Target, a peptidase inhibitor family I36 protein from Kribbella: MQLIRTLAVTAAVGSVVAGLGTIPAQAATGYARCPANRFCVFTGTNGSGVMAYFNDANDPNLGDTSGPRGMNNNIESIWNRRGDEWGLYNDANYKGGLTLILAGAKGNIEARYRNLATSVQDLRA

Starting nanobody: QVQLVESGGGLVQAGGSLRLSCAASGLTLSTYIMGWFRQAPGKEREFVAAILRSGRTYYADSVKGRFTISRDNSKNTQYLQMNSLKPEDTAVYYCAATQSTGFFSRGTIDYWGQGTQVTVSS

Modelled complex:
């Protein structure tokens, strides 16, 4: 695939950088920011907002991430470009309610569970 | 006219066991992700266990090591073996089926059973 130009990894975040003043025109937005073979999480629906990703490392407490605002209680959509299932848990240390995310899954977390995830785990068998 | 019919619920003492069954009709169970959810009074319906089309299984943390989901495709039936039951396992248990490619969660379920009551006395 050839994008119009080079993917800009931080396109959506660029608008919040005080020194720039503008969003780069060629930056990837939405879900397209999610690298291959990563589990990506987004603070907005439809792949919008701030993105973070994981390859095979779990996060027992999303709340210990520093700014920009981290992913704790702030995940609204996902794209699982990994080949394994992932779990989003409402409490730290893989406790509380579980949302099972299938390999390849892309989309919005059910509205009642948005902004509740506190830990994330690769559910590799 | 898909039907999922649960059976095997009942009253059991803490530490005991129950085996739930969910017989499916109007769908071929092997083409679905199957699972179980439960709902205690005053609480939201929550994920318990799932068995993927591949046969891989997943469990809520609260039941890992005590519950086992399985299926018998020749009988078009899935099962939940529940061991070492605790009073907090008291709930209505619902069979669930979906062909979702995204999530196995309450909002992505295509078919629900009517539920079977499990009561664990202390």
């Amino acid at each position: 695939m050839q994008l119009i130009r080079t993917l800009a990894v931080t396109a959506a975040v660029g608008s919040v950088v005080a020194g720039l003043g503008t969003i780069p025109a060629q930056a990837a937005t939405g879900y397209a920011r999610c690298p291959a073979n990563r589990f990506c999480v987004f603070t907005g629906t439809n792949g919008s907002g701030v993105m973070a990703y994981f390859n095979d490392a779990n996060d027992p407490n999303l709340g210990d991430t520093s700014g920009p605002r981290g992913m704790n209680n702030n995940i609204e959509s996902i794209w699982n470009r990994r080949g394994d299932e992932w779990g989003l848990y409402n409490d730290a240390n893989y406790k509380g309610g579980l949302t099972l995310i299938l390999a390849g899954a892309k989309g919005n977390i059910e509205a009642r569970y948005r902004n509740l995830a506190t830990s994330v785990q690769d559910l590799r068998a | 006219q898909v039907q999922l019919v649960e059976s095997g619920g009942g009253l059991v003492q803490a530490g005991g066991s129950l085996r739930l069954s969910c017989a499916a009709s109007g769908l071929t169970l092997s083409t679905y992700i199957m699972g179980w959810f439960r709902q205690a009074p005053g609480k939201e319906r929550e994920f318990v266990a799932a068995i993927l089309r591949s046969g891989r299984t997943y469990y809520a943390d609260s039941v890992k090591g005590r519950f086992t989901i399985s299926r018998d495709n020749s009988k078009n039936t899935q099962y939940l073996q529940m061991n070492s039951l605790k009073p907090e396992d008291t709930a209505v248990y619902y069979c669930a089926a979906t062909q979702s490619t995204g999530f196995f969660s309450r909002g992505t379920i295509d078919y629900w059973g009517q539920g079977t009551q499990v009561t664990v006395s202390s």

The site centres on the target strand L98 to I101 and the stretch running from L102 to a short helix at R112 and Y113. The nanobody's CDR3 pairs backbone to backbone with target L100 and L102, and its F103 packs among target I78, I101 and I109. CDR2 lies over target E85 and L100. Numbering is sequential along each chain, not by an antibody scheme.

All structures and binding effects here are computed, not observed. Each design makes substitutions in the template, the best binder so far.

## Design 1: Y58D/Q99S

Binder Y58 hydrogen-bonds to target E85 and packs against E85, L100 and L123; binder Q99 has no steady contact. Carrying Y58D/Q99S, the binder is predicted to bind far worse than the template. No reliable pose emerges. I suspect the aspartate, which replaces a ring with a negative charge near target E85.

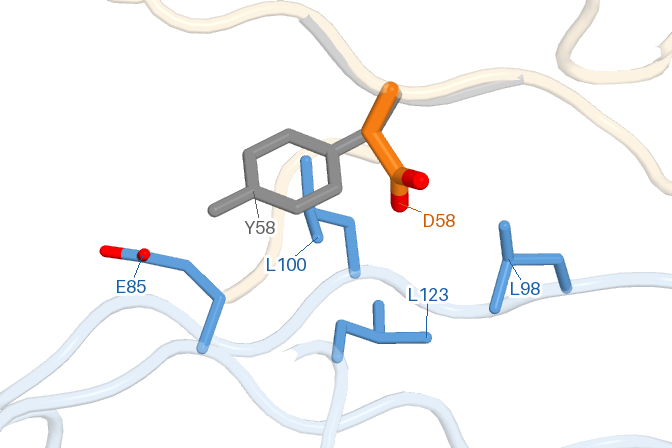
Y58D overlaid on the template's pose near target E85, L100 and L123, with old side chains gray, new ones orange and target residues blue. The close-ups each come from a single predicted structure, whose polar contacts are dashed; some don't hold up in repeat predictions, and the text doesn't count them.

## Design 2: Y58F/G102S

Here binder Y58 loses only its hydroxyl, and binder G102, which pairs with the backbone of target L102, becomes serine. I'd call Y58F/G102S a predicted loser for binding. The backbone pairing survives, but F58 leaves target E85 and picks up G87, Y89, G97 and T99. The hydroxyl may be what positions the ring.

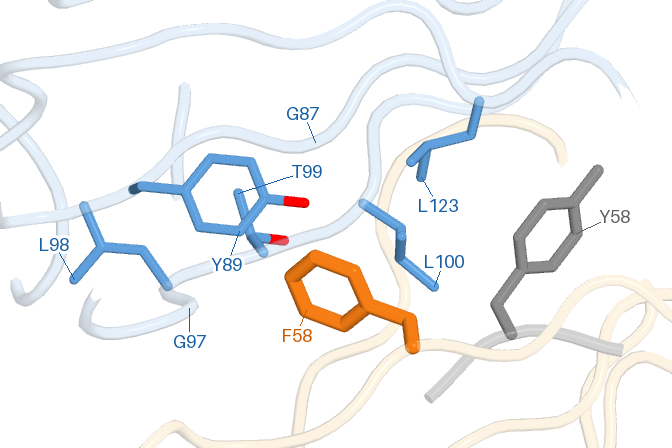
Y58F with target G87, Y89, G97, T99, L100 and L123.

## Design 3: A50L/L52K

Binder A50 only grazes target L100, while binder L52 packs against target E85 and L102. The modelled grip of A50L/L52K loosens sharply, and the complex cannot be placed with confidence. Leucine may crowd position 50, or lysine may suit the partly nonpolar patch poorly despite the nearby acid.

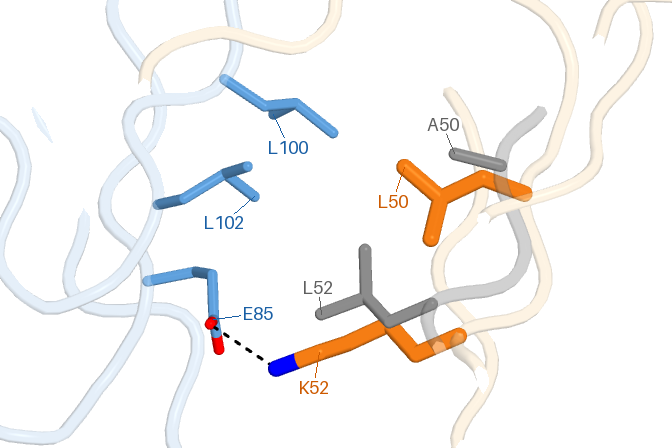
A50L/L52K with target E85, L100 and L102.

## Design 4: Y58L/Y59K

This pair replaces binder Y58, on target E85, L100 and L123, and Y59, which brushes target L98. With Y58L/Y59K, the binder is expected to bind worse than the template. L58 still packs on target E85 and L100 but loses the hydrogen bond and L123; K59 finds no steady partner. Hydrophobicity alone seems insufficient at 58.

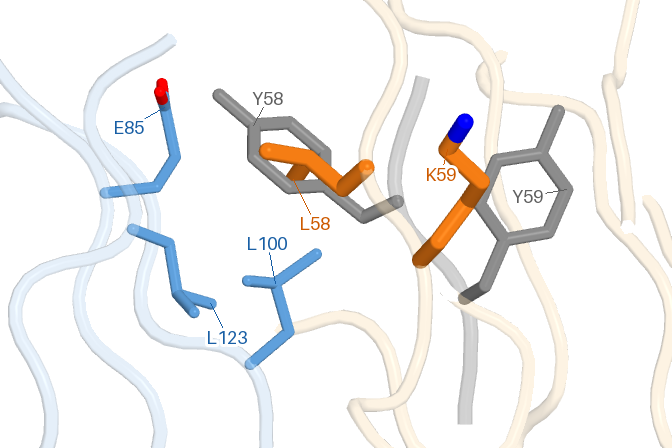
Y58L/Y59K with target E85, L100 and L123.

## Design 5: R56E/F104Y/R106G

Binder R56 forms a salt bridge with target E85, F104 packs and backbone-pairs with target L100, and R106 sits against the like-charged target R112. I'd call R56E/F104Y/R106G a heavy loser in the prediction, with no dependable pose. Turning a salt bridge into two facing acids is a plausible cause, though the three effects cannot be separated.

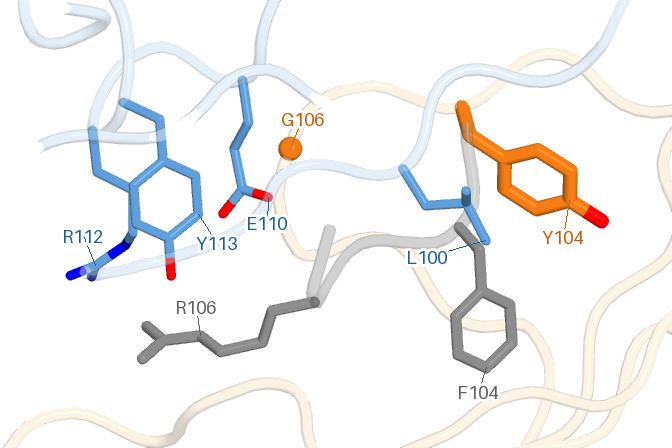
F104Y/R106G overlaid on the template's pose near target L100, E110, R112 and Y113.

## Design 6: I33M/G102R/G107D

Binder I33 packs on target L102, while binder G102 and G107 make backbone hydrogen bonds to target L102 and E110, respectively. The computed grip of I33M/G102R/G107D tightens, and this becomes the template. M33 keeps its predecessor's contact. R102 retains the pairing, packs on target A105 and hydrogen-bonds to the backbone of target K106. D107 forms a salt bridge with target R112. Both former glycines gain side-chain contacts, which probably explains the improvement.

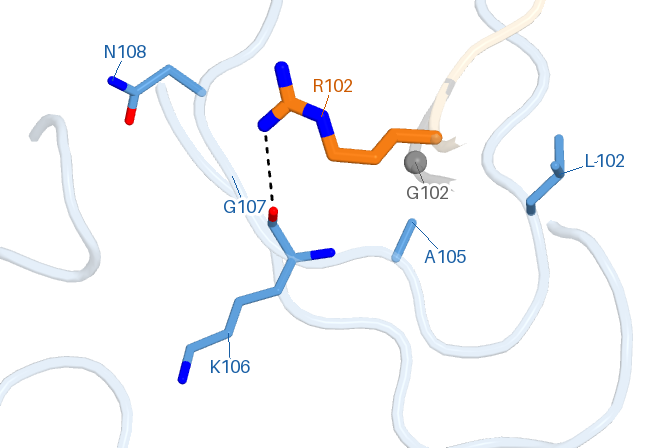
G102R with target L102, A105, K106, G107 and N108.

## Design 7: Y58F/F104S

Binder Y58 bonds to target E85, and both it and F104 pack on target L100. Carrying Y58F/F104S, the binder is predicted to bind far worse than the template, and no convincing pose remains. Y58F kept a pose in design 2, so I suspect the missing ring at 104, although the templates differ.

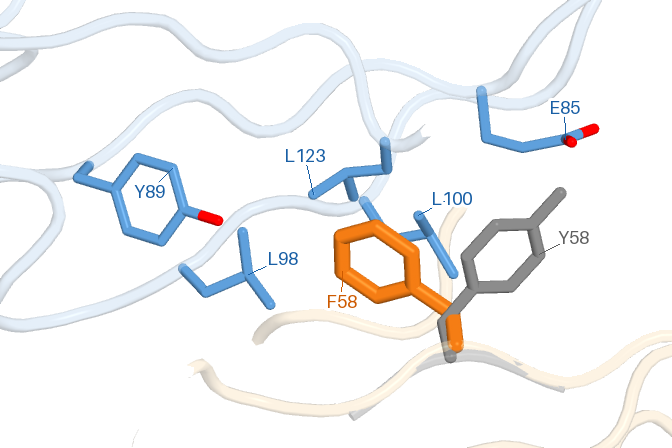
Y58F overlaid on the template's pose near target E85, Y89, L100 and L123.

## Design 8: T101I/R102S

Binder T101 skims target L102, and R102 reaches target L102, A105 and K106. I'd call T101I/R102S a loser for modelled binding. S102 keeps only the backbone pairing, and I101 makes just glancing contact with target L102 and A105. Serine is presumably too short to stand in for arginine.

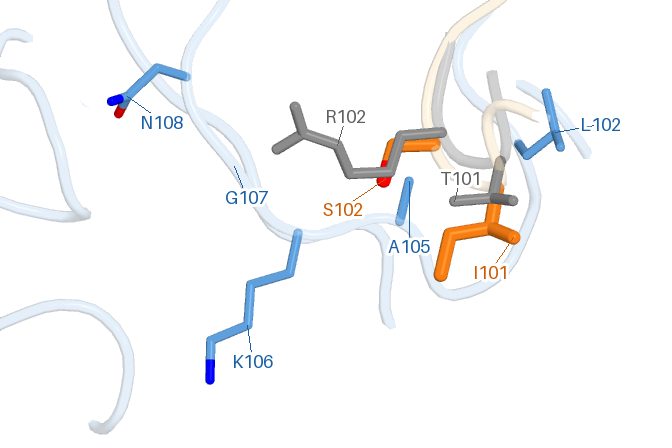
T101I/R102S with target L102, A105, K106 and N108.

## Design 9: T98S/R106E

Binder T98 has no steady contact, and binder R106 still faces target R112. The grip of T98S/R106E is predicted to tighten, making it the new template. E106 forms a salt bridge with target R112, while S98 stays out of contact. The likely reason is that repulsion has become attraction, with two binder acids now meeting one arginine.

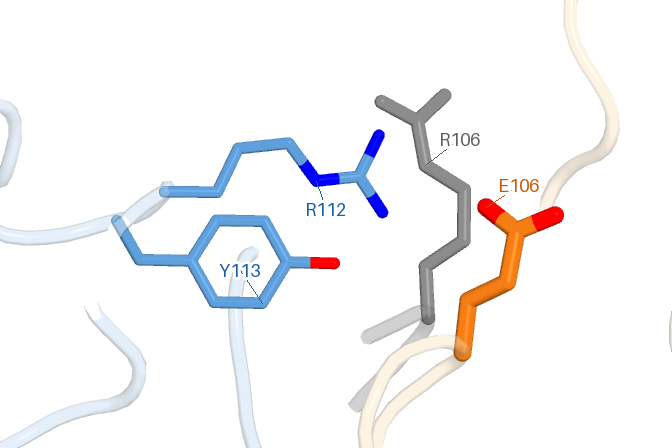
R106E with target R112 and Y113.

## Design 10: T101N/R102G

Binder T101, at the edge of target L102, becomes asparagine, and R102, on target A105 and K106, reverts to glycine. With T101N/R102G, the binder is computed to bind far worse than the template. The backbone pairing persists, but the arginine's contacts vanish and binder F103 loses target N108, I109 and E110. R102 may help seat its neighbour, though N101 could share the blame.

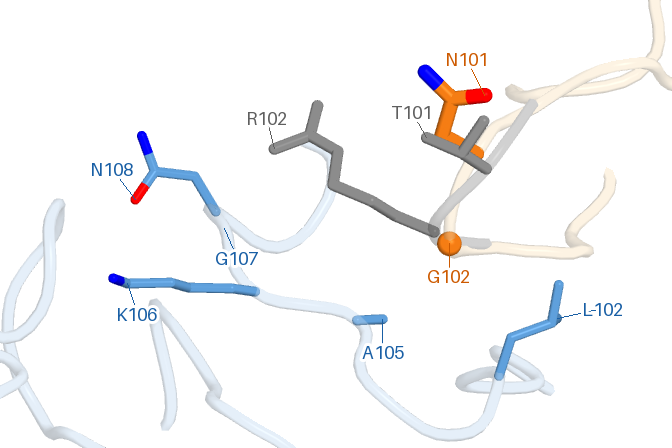
T101N/R102G with target L102, A105, K106 and N108.

## Design 11: D107F/T108N

Binder D107 bridges to target R112 and packs on E110 and Y113; binder T108 also rests on target E110. I'd call D107F/T108N a predicted loser. F107 packs on target R112 and Y113 without a salt bridge, N108 hardly reaches E110, and binder S105 loses its hydrogen bond to that glutamate. Aromatic packing apparently cannot replace this polar network.

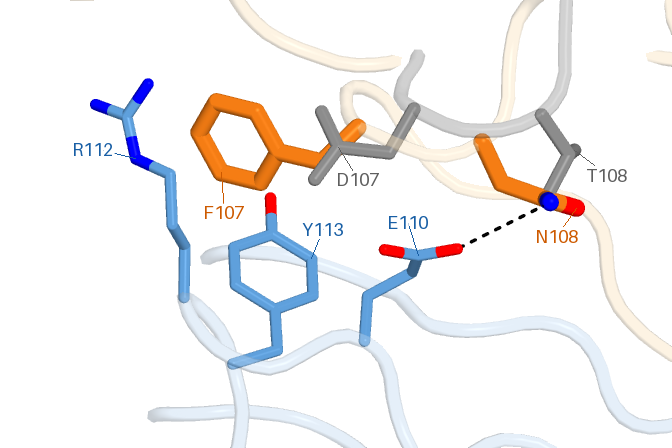
D107F/T108N with target E110, R112 and Y113.

## Design 12: Y32H/S105N

Binder Y32 has no steady contact, while S105 hydrogen-bonds to target E110 and packs on T99 and Y113. The modelled grip of Y32H/S105N tightens, and it takes over as template. N105 keeps those contacts and adds a hydrogen bond to target T99, and binder E106 gains a backbone hydrogen bond to target Y113. H32 remains out of contact, so the amide's ability to link two partners is the likelier explanation.

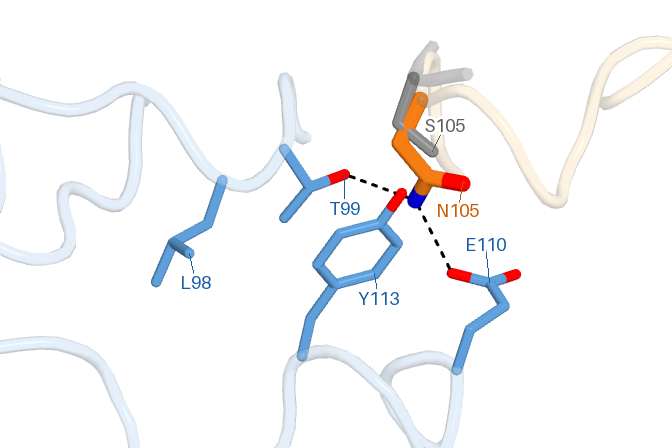
S105N with target L98, T99, E110 and Y113.

## Design 13: R56K/N105R

Binder R56 bridges to target E85 and packs on A125, and N105 bonds to target T99 and E110. Carrying R56K/N105R, the binder is expected to bind far worse than the template. K56 keeps the salt bridge but loses target A125. R105 still packs on target T99 and Y113 but makes neither hydrogen bond, which suggests it is too long for the spot.

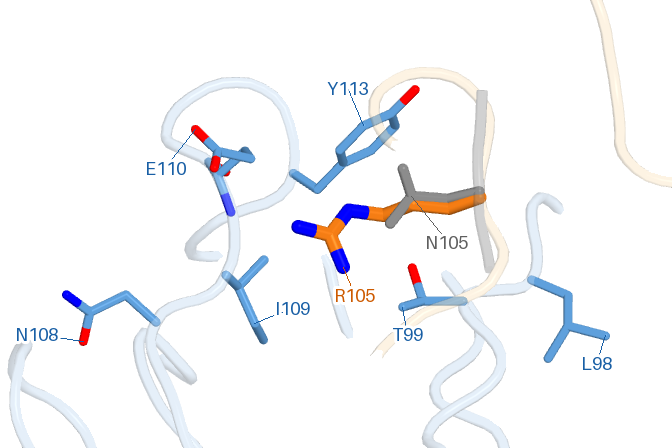
N105R with target T99, I109, E110 and Y113.

## Design 14: L52Y/R56G/F104K

Binder L52 and F104 both pack on target L100, and L52 and R56 both contact target E85. I'd call L52Y/R56G/F104K a major loser for predicted binding, and it yields no trustworthy pose. It deletes a salt bridge and puts a charge beside a leucine; either could be enough.

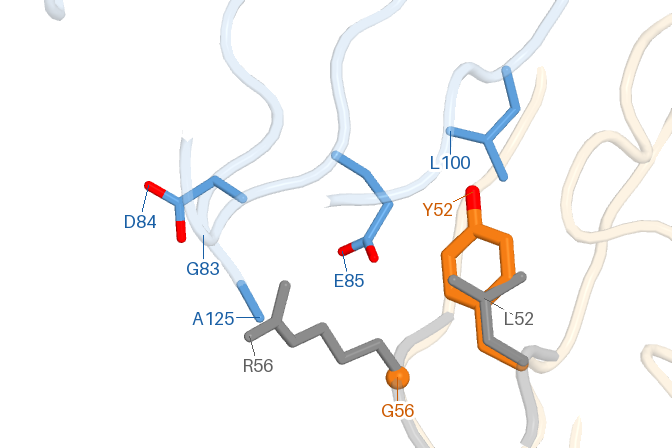
L52Y/R56G overlaid on the template's pose near target D84, E85, L100 and A125.

## Design 15: S100I/N105H

Binder S100 just touches target L102, and N105 links target T99 and E110. The computed grip of S100I/N105H loosens drastically, leaving the binding geometry uncertain. Histidine may not reproduce the amide's bonds, or isoleucine may distort CDR3; there are no reliable contacts to decide between them.

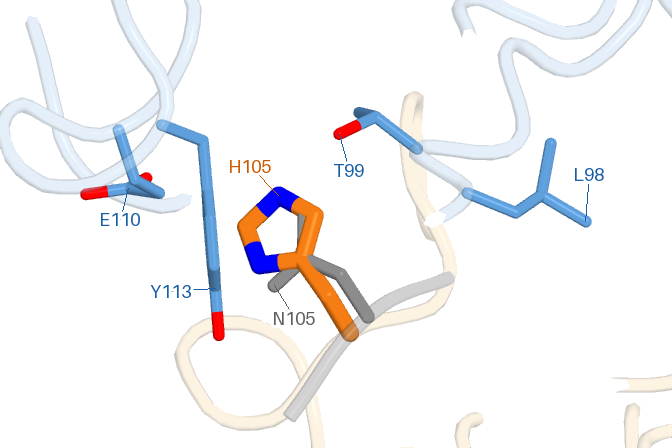
N105H with target L98, T99, E110 and Y113.

## Design 16: R56M/S100P/D107N

Binder R56 and D107 form salt bridges with target E85 and R112, respectively, and binder S100 grazes target L102. With R56M/S100P/D107N, the binder is predicted to bind far worse than the template, without a well-defined pose. Neutralising both charges probably hurts, and proline may also constrain the loop.

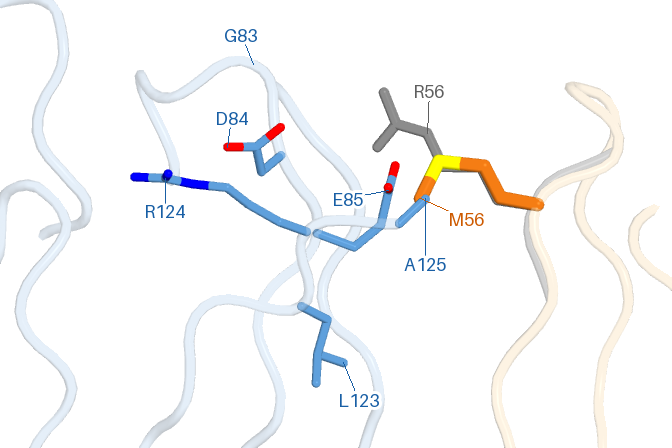
R56M overlaid on the template's pose near target D84, E85, L123 and A125.

## What the target wants

The best overall is design 12, which has a confidently modelled interface and is predicted to bind far better than the start. It carries Y32H/I33M/T98S/G102R/S105N/R106E/G107D.

Final sequence: QVQLVESGGGLVQAGGSLRLSCAASGLTLSTHMMGWFRQAPGKEREFVAAILRSGRTYYADSVKGRFTISRDNSKNTQYLQMNSLKPEDTAVYYCAASQSTRFFNEDTIDYWGQGTQVTVSS

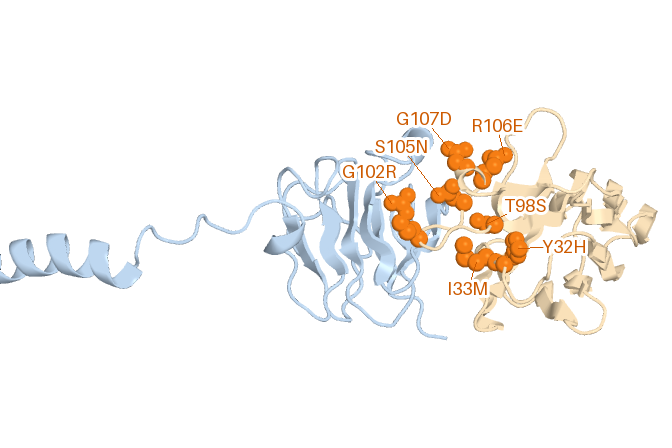
The final complex, target pale blue and binder pale orange, with side chains that differ from the start as orange spheres.

Because substitutions always come in groups, each positional preference is an inference. The predictions favor a CDR3 that pairs with the backbone of target L100 and L102, with binder F103 against target I78, I101 and I109, and F104 on target L100. Around that core they favor arginine at binder 102 to reach target A105 and K106, asparagine at 105 to link target T99 and E110, and acids at 106 and 107 facing target R112. In CDR2 they favor keeping L52, R56 and Y58, which surround target E85 with packing, a positive charge and a hydroxyl.

The modelled results argue against acids near target E85, a positive charge facing target R112, and small or charged replacements for binder F104. They also disfavor a short side chain at binder 102, a bulky one at 105, and giving up either the ring or the hydroxyl of binder Y58.